The starting design is a nanobody modelled against a bacterial 3D (Asp-Asp-Asp) domain-containing protein, which it meets mainly through CDR2 and CDR3. All structures and binding effects here are computed, not measured.

Target: MRHALLTLLLTLALPGLALASQPREMTVRASAYNSLPGQGMGNPSIGAWGDHLKPGMKAIAVSRDLLESGILNHRSVVRIEGLPGEYLVLDKMHRRWERKIDIYFGEDLEAAREWGNRRVVISWD

Starting nanobody: QLQLVESGGGLVQAGGSMRLSCAASRNISGFLMGWHRQAPGKQRELVAKILYEYANYADSVKGRFTISRDNTKNTVYLQMNSLKVEDTAVYYCAAYDFSEDKTYWGQGTQVTVSS

Predicted complex (target, then binder):
């Protein structure tokens, strides 16, 4: 314990491990959504912080509990079980949701429908 | 209706330790639980918050304070170590309800750190 003090001081002195003051994985419910194709209006989804969501972007909306707790923040980089690549937190979900993400699938309606709504492990640094 | 009752405050010498408790009147899972403090003449500030098993801290207390909860007692704790005179404040327990966008507050407990 007293010799762990050196380890704790090293941990506290590493800014990258400030992220390690919190666990880096959690299980969430993950749904999918699309921007409407064929509206022609160019009425792109605009995230809660003003980001423009365009087809092809790897983006998610997250429930308010994850934001207010500081678990995730605007532009947090998240990896999602079952999907390649890294996703940015660019939007907020309706207040009724807890411990949930909504994955942006752009105009790929088939991929969104196949994804459905499932529990997945997400990770972030 | 949610009632929060803080306890554990008092007088402590600088460098010392103290543990605050916040007992809730009902199940607090799903609430963002937190500790805030207010020093004389200053605004109330967040000290620490916890949701599920994930905690977050104000920079001024990182490494010295630990927030935790007891799943069986509807109780949240604040372990305060290496206390400084500037930690002197009234400490308030808070519970934030995301669905109602509403915060419940306790009555506060005084912490006084003497040099």
């Amino acid at each position: 314990m007293r010799h762990a003090l050196l380890t704790l001081l090293l941990t506290l002195a590493l800014p990258g491990l400030a992220l390690a003051s919190q666990p880096r994985e959690m299980t969430v419910r993950a749904s999918a959504y699309n921007s409407l194709p064929g509206q022609g209006m160019g009425n792109p989804s605009i995230g809660a912080w003003g980001d423009h969501l365009k087809p092809g972007m790897k983006a998610i909306a997250v429930s308010r509990d994850l934001l207010e707790s500081g678990i995730l923040n605007h532009r947090s980089v998240v990896r999602i079980e079952g999907l390649p690549g890294e996703y940015l937190v660019l939007d907020k979900m309706h207040r009724r949701w807890e411990r949930k993400i909504d994955i942006y699938f752009g105009e790929d309606l088939e991929a969104a429908r196949e994804w459905g709504n499932r529990r997945v492990v997400i990770s972030w640094d | 209706q949610l009632q929060l009752v803080e306890s554990g405050g008092g007088l402590v010498q600088a460098g010392g330790s103290m543990r605050l408790s916040c007992a809730a009147s009902r199940n607090i899972s799903g609430f963002l639980m937190g500790w805030h403090r207010q020093a004389p003449g200053k605004q109330r500030e967040l000290v620490a918050k916890i949701l599920y098993e994930y905690a977050n801290y104000a920079d001024s207390v990182k490494g010295r304070f630990t927030i935790s909860r007891d799943n069986t007692k509807n109780t949240v704790y604040l372990q305060m170590n290496s206390l400084k005179v500037e930690d002197t404040a009234v400490y308030y327990c808070a519970a934030y309800d995301f669905s109602e966008d509403k915060t419940y507050w306790g009555q506060g407990t005084q912490v006084t750190v003497s040099s």

Numbering is sequential along each chain, and residues belong to the binder unless marked as the target's. In CDR2, Y52 lies against target M26 and R99, and Y54 against target M26, I71 and W124. In CDR3, F98 rests on target R64, D65 and E68.

## Step 1: L51N, Y54I, N56D

Q: L51 contacts target D65 and S69, Y54 hydrogen-bonds to the target E25 backbone, and N56 grazes target S69 and G70. What do L51N, Y54I and N56D do?

A: The predicted effect is strongly negative. No reliable pose emerges, so contacts cannot tell us which mutation is responsible.

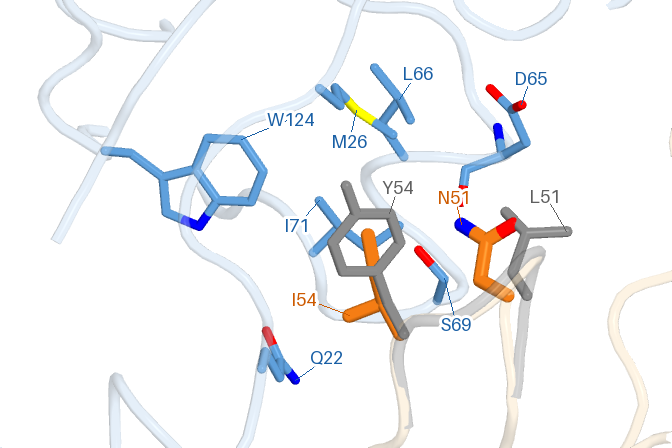
Y54I and L51N on the earlier pose, old side chains gray and new orange, with target residues including M26, D65 and W124 in blue. Each close-up shows one of several predicted models, with close polar atoms joined by dashes; the description keeps to bonds found in a majority of the models.

## Step 2: A55Y

Q: A55 makes no lasting contact. How does A55Y fare?

A: It is predicted to strengthen binding and becomes the running best. Y55 rests against target Q22 and hydrogen-bonds to it through its own backbone. Elsewhere, E53 gains a salt bridge to target R99, while K49 releases target E68 and S69. The gains plausibly outweigh the losses.

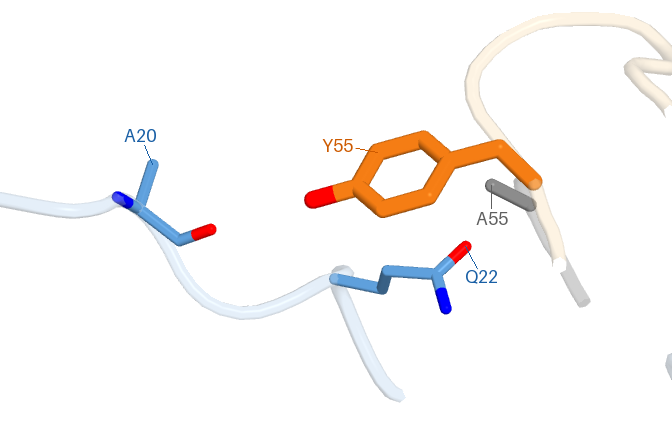
A55Y beside target A20 and Q22.

## Step 3: G30T, Y54F

Q: G30 skims target E98, while Y54 contacts target P23, M26, I71 and W124 and bonds to the target E25 backbone. What follows from G30T with Y54F?

A: The pair is favored by the calculation and carried forward. In a shifted pose, T30 hydrogen-bonds to target E98, and F54 keeps the hydrophobic contacts without the hydrogen bond. The tyrosine hydroxyl seems dispensable, though neither mutation can be credited alone.

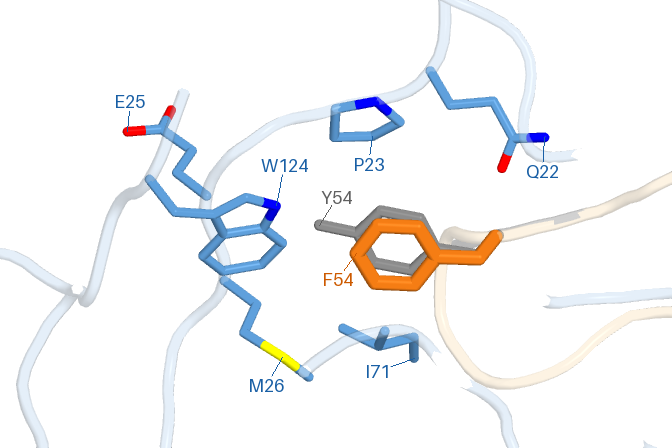
Y54F near target P23, M26, I71 and W124, with the old binder laid onto the new pose.

## Step 4: F54Y, Y55P

Q: F54 covers that hydrophobic patch, and the Y55 backbone bonds to target Q22. What about F54Y with Y55P?

A: This is expected to hurt greatly. The binder adopts a different pose, where Y54 regains its bond to target E25 but P55 leaves target Q22. Proline, which restricts the backbone and lacks an amide hydrogen, is a plausible cause.

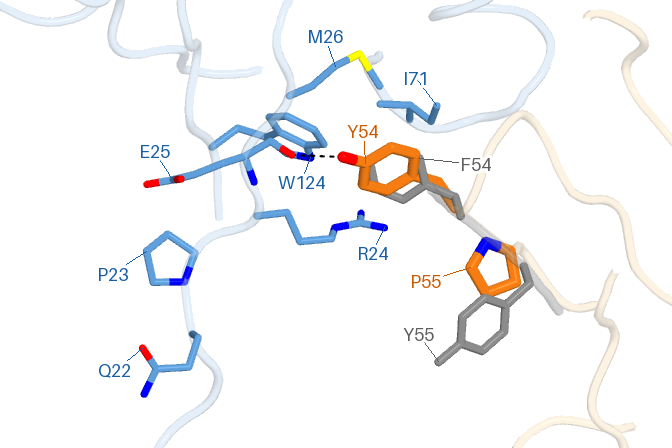
F54Y and Y55P near target Q22, E25 and W124.

## Step 5: E53D, F54T, F98V

Q: E53 pairs with target R99, F54 covers the patch, and F98 contacts target D65, E68 and R95. How do the smaller side chains of E53D, F54T and F98V fare?

A: They are strongly disfavored by the calculation. The pose shifts, D53 loses the salt bridge, and T54 retains only target I71. V98 preserves the old contacts, so shortened reach in CDR2 is the likelier explanation.

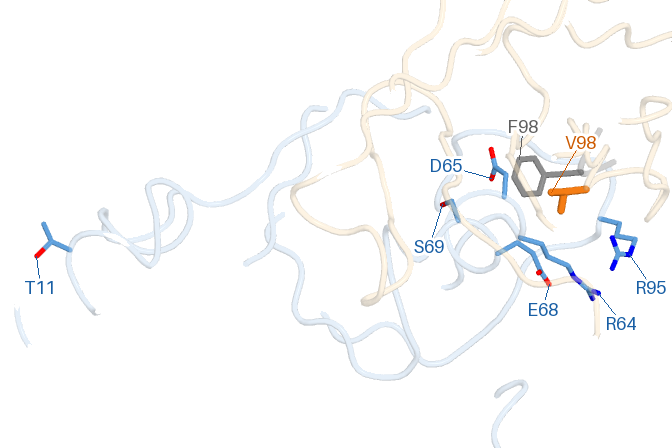
F98V among target R64, D65, E68 and R95.

## Step 6: E53L

Q: E53 forms the salt bridge to target R99. What does E53L do alone?

A: It is predicted to weaken binding. L53 settles against target P23 in a shifted pose, and this nonpolar contact apparently cannot replace the charge pair.

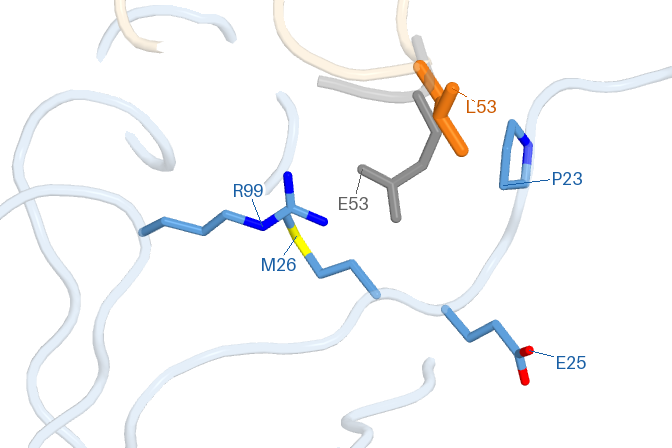
E53L near target P23 and R99.

## Step 7: Y52E, N56L

Q: Y52 contacts target M26, L66 and R99 and hydrogen-bonds to target D65, while N56 brushes target L14 and L17. What happens with Y52E and N56L?

A: The predicted effect is sharply negative, with no dependable pose. Trading an aromatic ring for a negative charge beside acidic target D65 could explain it, although N56L may contribute.

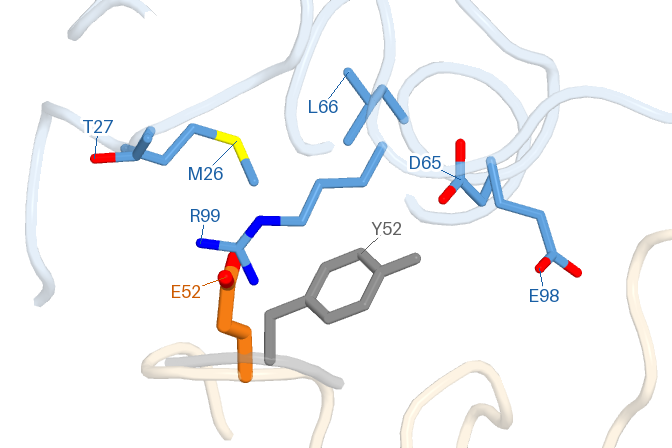
Y52E on the earlier pose, near target M26, D65, L66 and R99.

## Step 8: S29E

Q: S29, in CDR1, has no stable target partner. Does S29E matter?

A: Predicted binding is about unchanged, and the running best stays. E29 also finds no partner, which probably explains the indifference.

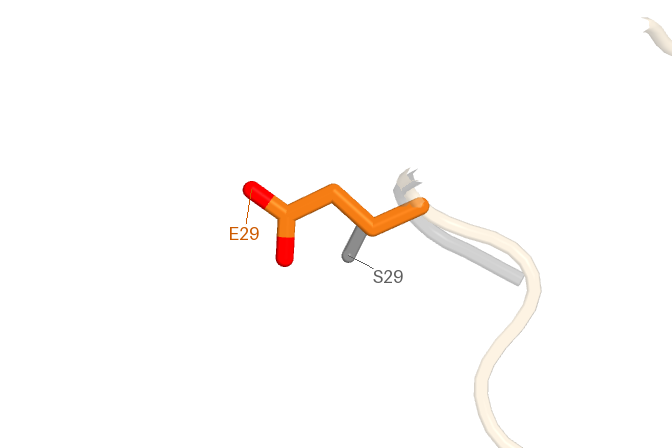
S29E, with no target residue close enough to draw.

## Step 9: Y55I, D97S, T103D

Q: The Y55 backbone bonds to target Q22, D97 sits near like-charged target E98, and T103 grazes target L6 and T7. What do Y55I, D97S and T103D bring?

A: Together they are expected to help, giving a new running best. I55 keeps the backbone bond, S97 has no steady contact, and D103 brushes target H3 and L5. Nearby, S99 gains a hydrogen bond to target E98. Relief of charge repulsion is a reasonable inference, but D97S is never tested alone.

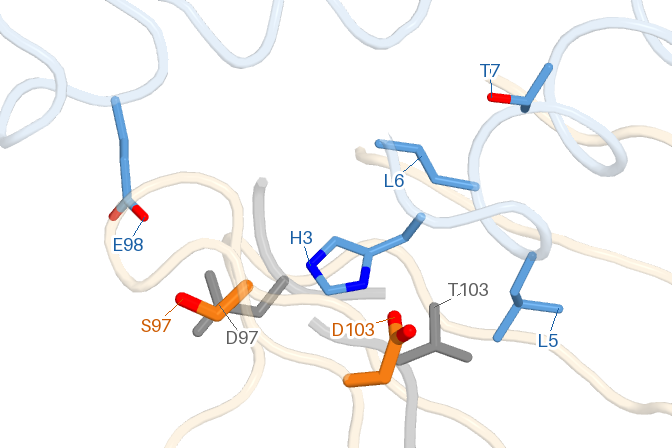
T103D and D97S with target H3, L5 and E98.

## Step 10: F31M, I55A, D103T

Q: F31 has no lasting contact, I55 bonds to target Q22, and D103 lightly meets target H3 and L5. What about F31M, I55A and D103T?

A: The combination is predicted to weaken binding greatly. The pose shifts, none of the new residues holds the target, and F54 loses target P23. Alanine at 55 also lacks the backbone bond in the starting design, suggesting that a larger side chain helps position the loop.

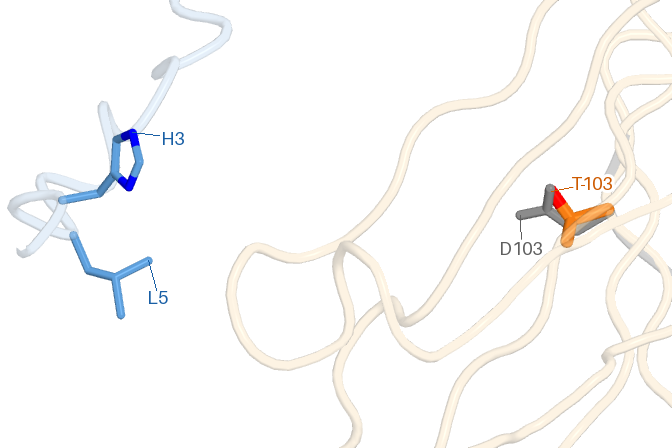
D103T near target H3 and L5.

## Step 11: Y96K

Q: Y96 just reaches target E68 and R95. What does the positive charge of Y96K do?

A: The predicted effect is roughly neutral, so the mutation is not kept. The pose shifts, and K96 only grazes target E68, apparently without forming a useful charge pair.

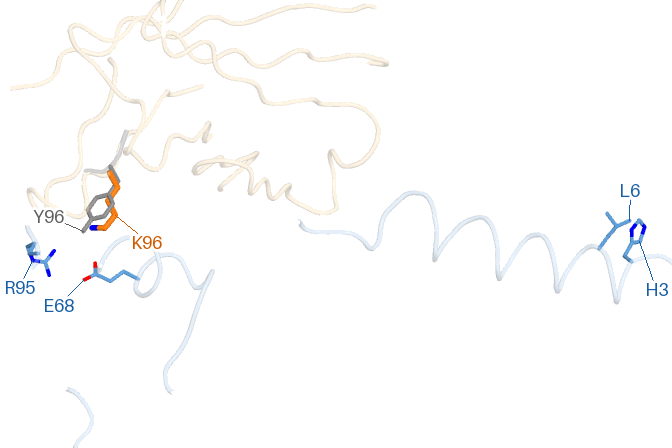
Y96K near target E68 and R95.

## Step 12: A94F

Q: A94 has no steady target contact. What comes of adding bulk with A94F?

A: Computed binding stays about level, and the running best stands. Although the pose shifts, F94 finds no lasting partner, so the ring seems to add nothing.

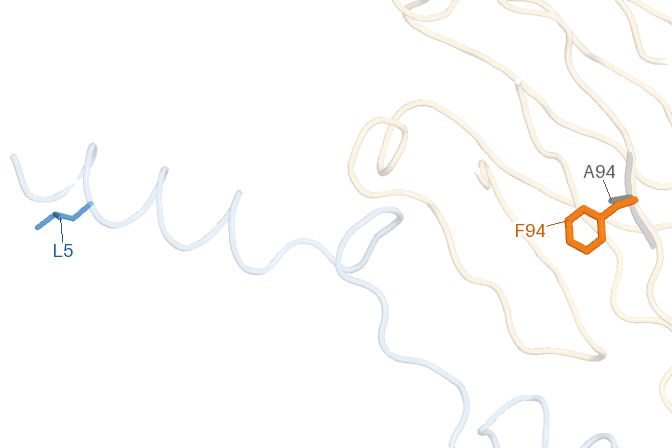
A94F with target L5.

## Step 13: K49F, F54T

Q: K49 now touches target L9 and bonds to its backbone, while F54 covers the hydrophobic patch. How do K49F and F54T fare?

A: The pair is heavily disfavored by the calculation. F49 touches target L9 without the bond, T54 hardly reaches the patch, and I55 loses its bond to target Q22. As in step 5, threonine seems too small at 54, though neither step isolates it.

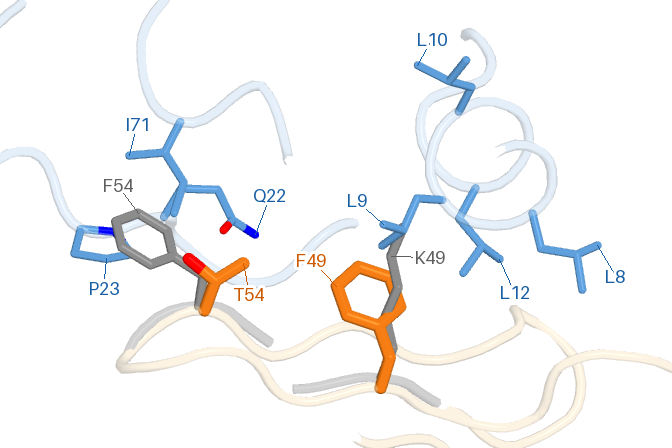
F54T and K49F with target L9, Q22, P23 and I71.

## Step 14: L51F, S99T

Q: L51 now only skims target D65, S69 and I71, while S99 contacts target R96 and hydrogen-bonds to target E98. What do L51F and S99T do?

A: They are expected to hurt badly. F51 makes fuller contact with the same neighbors, but T99 merely touches target E98, and the binder loses contacts with target Q22, P23 and R95. The added bulk may unseat surrounding interactions.

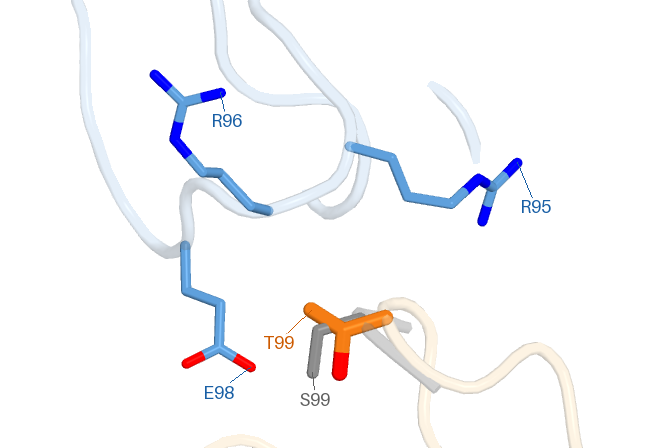
S99T beside target R95, R96 and E98.

## Step 15: Y57R

Q: Y57 makes no consistent target contact. Does Y57R change anything?

A: Little change in binding is predicted, and the mutation is dropped. R57 likewise has no steady partner, suggesting that this position lies outside the working interface.

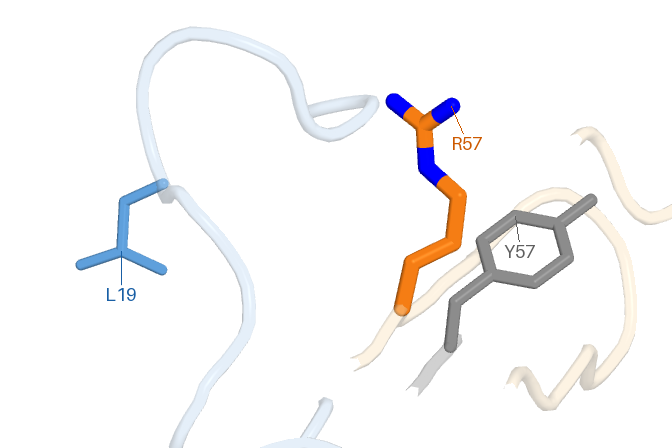
Y57R with target L19.

## Step 16: Y52N

Q: Y52 lies among target M26, L66 and R99 and bonds to target D65. What happens with Y52N alone?

A: The predicted effect is large and negative, and no trustworthy pose remains. Asparagine can hydrogen-bond but lacks tyrosine's reach and surface. Because it is neutral, losing the tyrosine could explain step 7 too, even without charge repulsion.

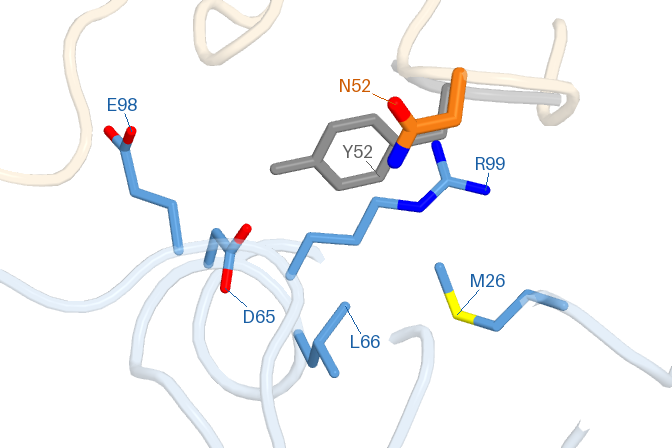
Y52N on the earlier pose, near target M26, D65, L66 and R99.

## What this target wants

The best design overall comes from step 9 and carries G30T, Y54F, A55I, D97S and T103D. It is strongly favored over the start by the calculation, with a confidently modelled interface.

Final nanobody: QLQLVESGGGLVQAGGSMRLSCAASRNISTFLMGWHRQAPGKQRELVAKILYEFINYADSVKGRFTISRDNTKNTVYLQMNSLKVEDTAVYYCAAYSFSEDKDYWGQGTQVTVSS

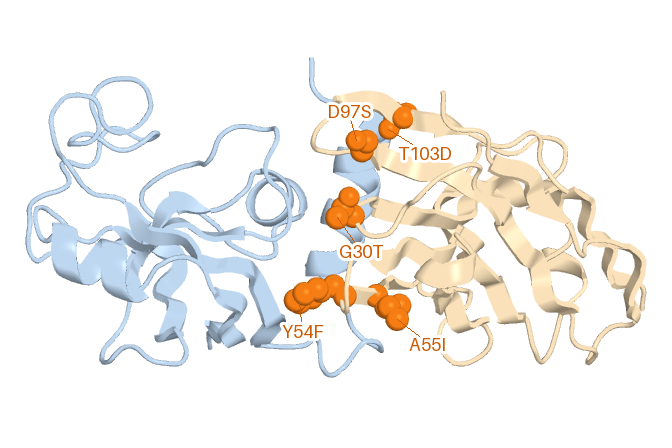
The final complex, target pale blue and binder pale orange, with side chains that differ from the start as orange spheres.

The predictions favor an interface centered on CDR2: tyrosine at 52 to reach target D65, glutamate at 53 to pair with target R99, an aromatic ring at 54 over target P23, M26, I71 and W124, and a sizeable residue at 55 whose backbone bonds to target Q22. Single mutations support the choices at 52, 53 and 55, while the case for 54 rests on combinations.

Around this core, the favored design offers target E98 small hydroxyl side chains at 30 and 99, with a neutral residue at 97. K49 bonds to the target L9 backbone, and F98 rests on target D65 and E68.

The predictions argue against shrinking 52 or 54, removing the charge at 53, placing alanine or proline at 55, and enlarging 51 and 99 together. The mutations tried at 29, 57, 94 and 96 make little computed difference.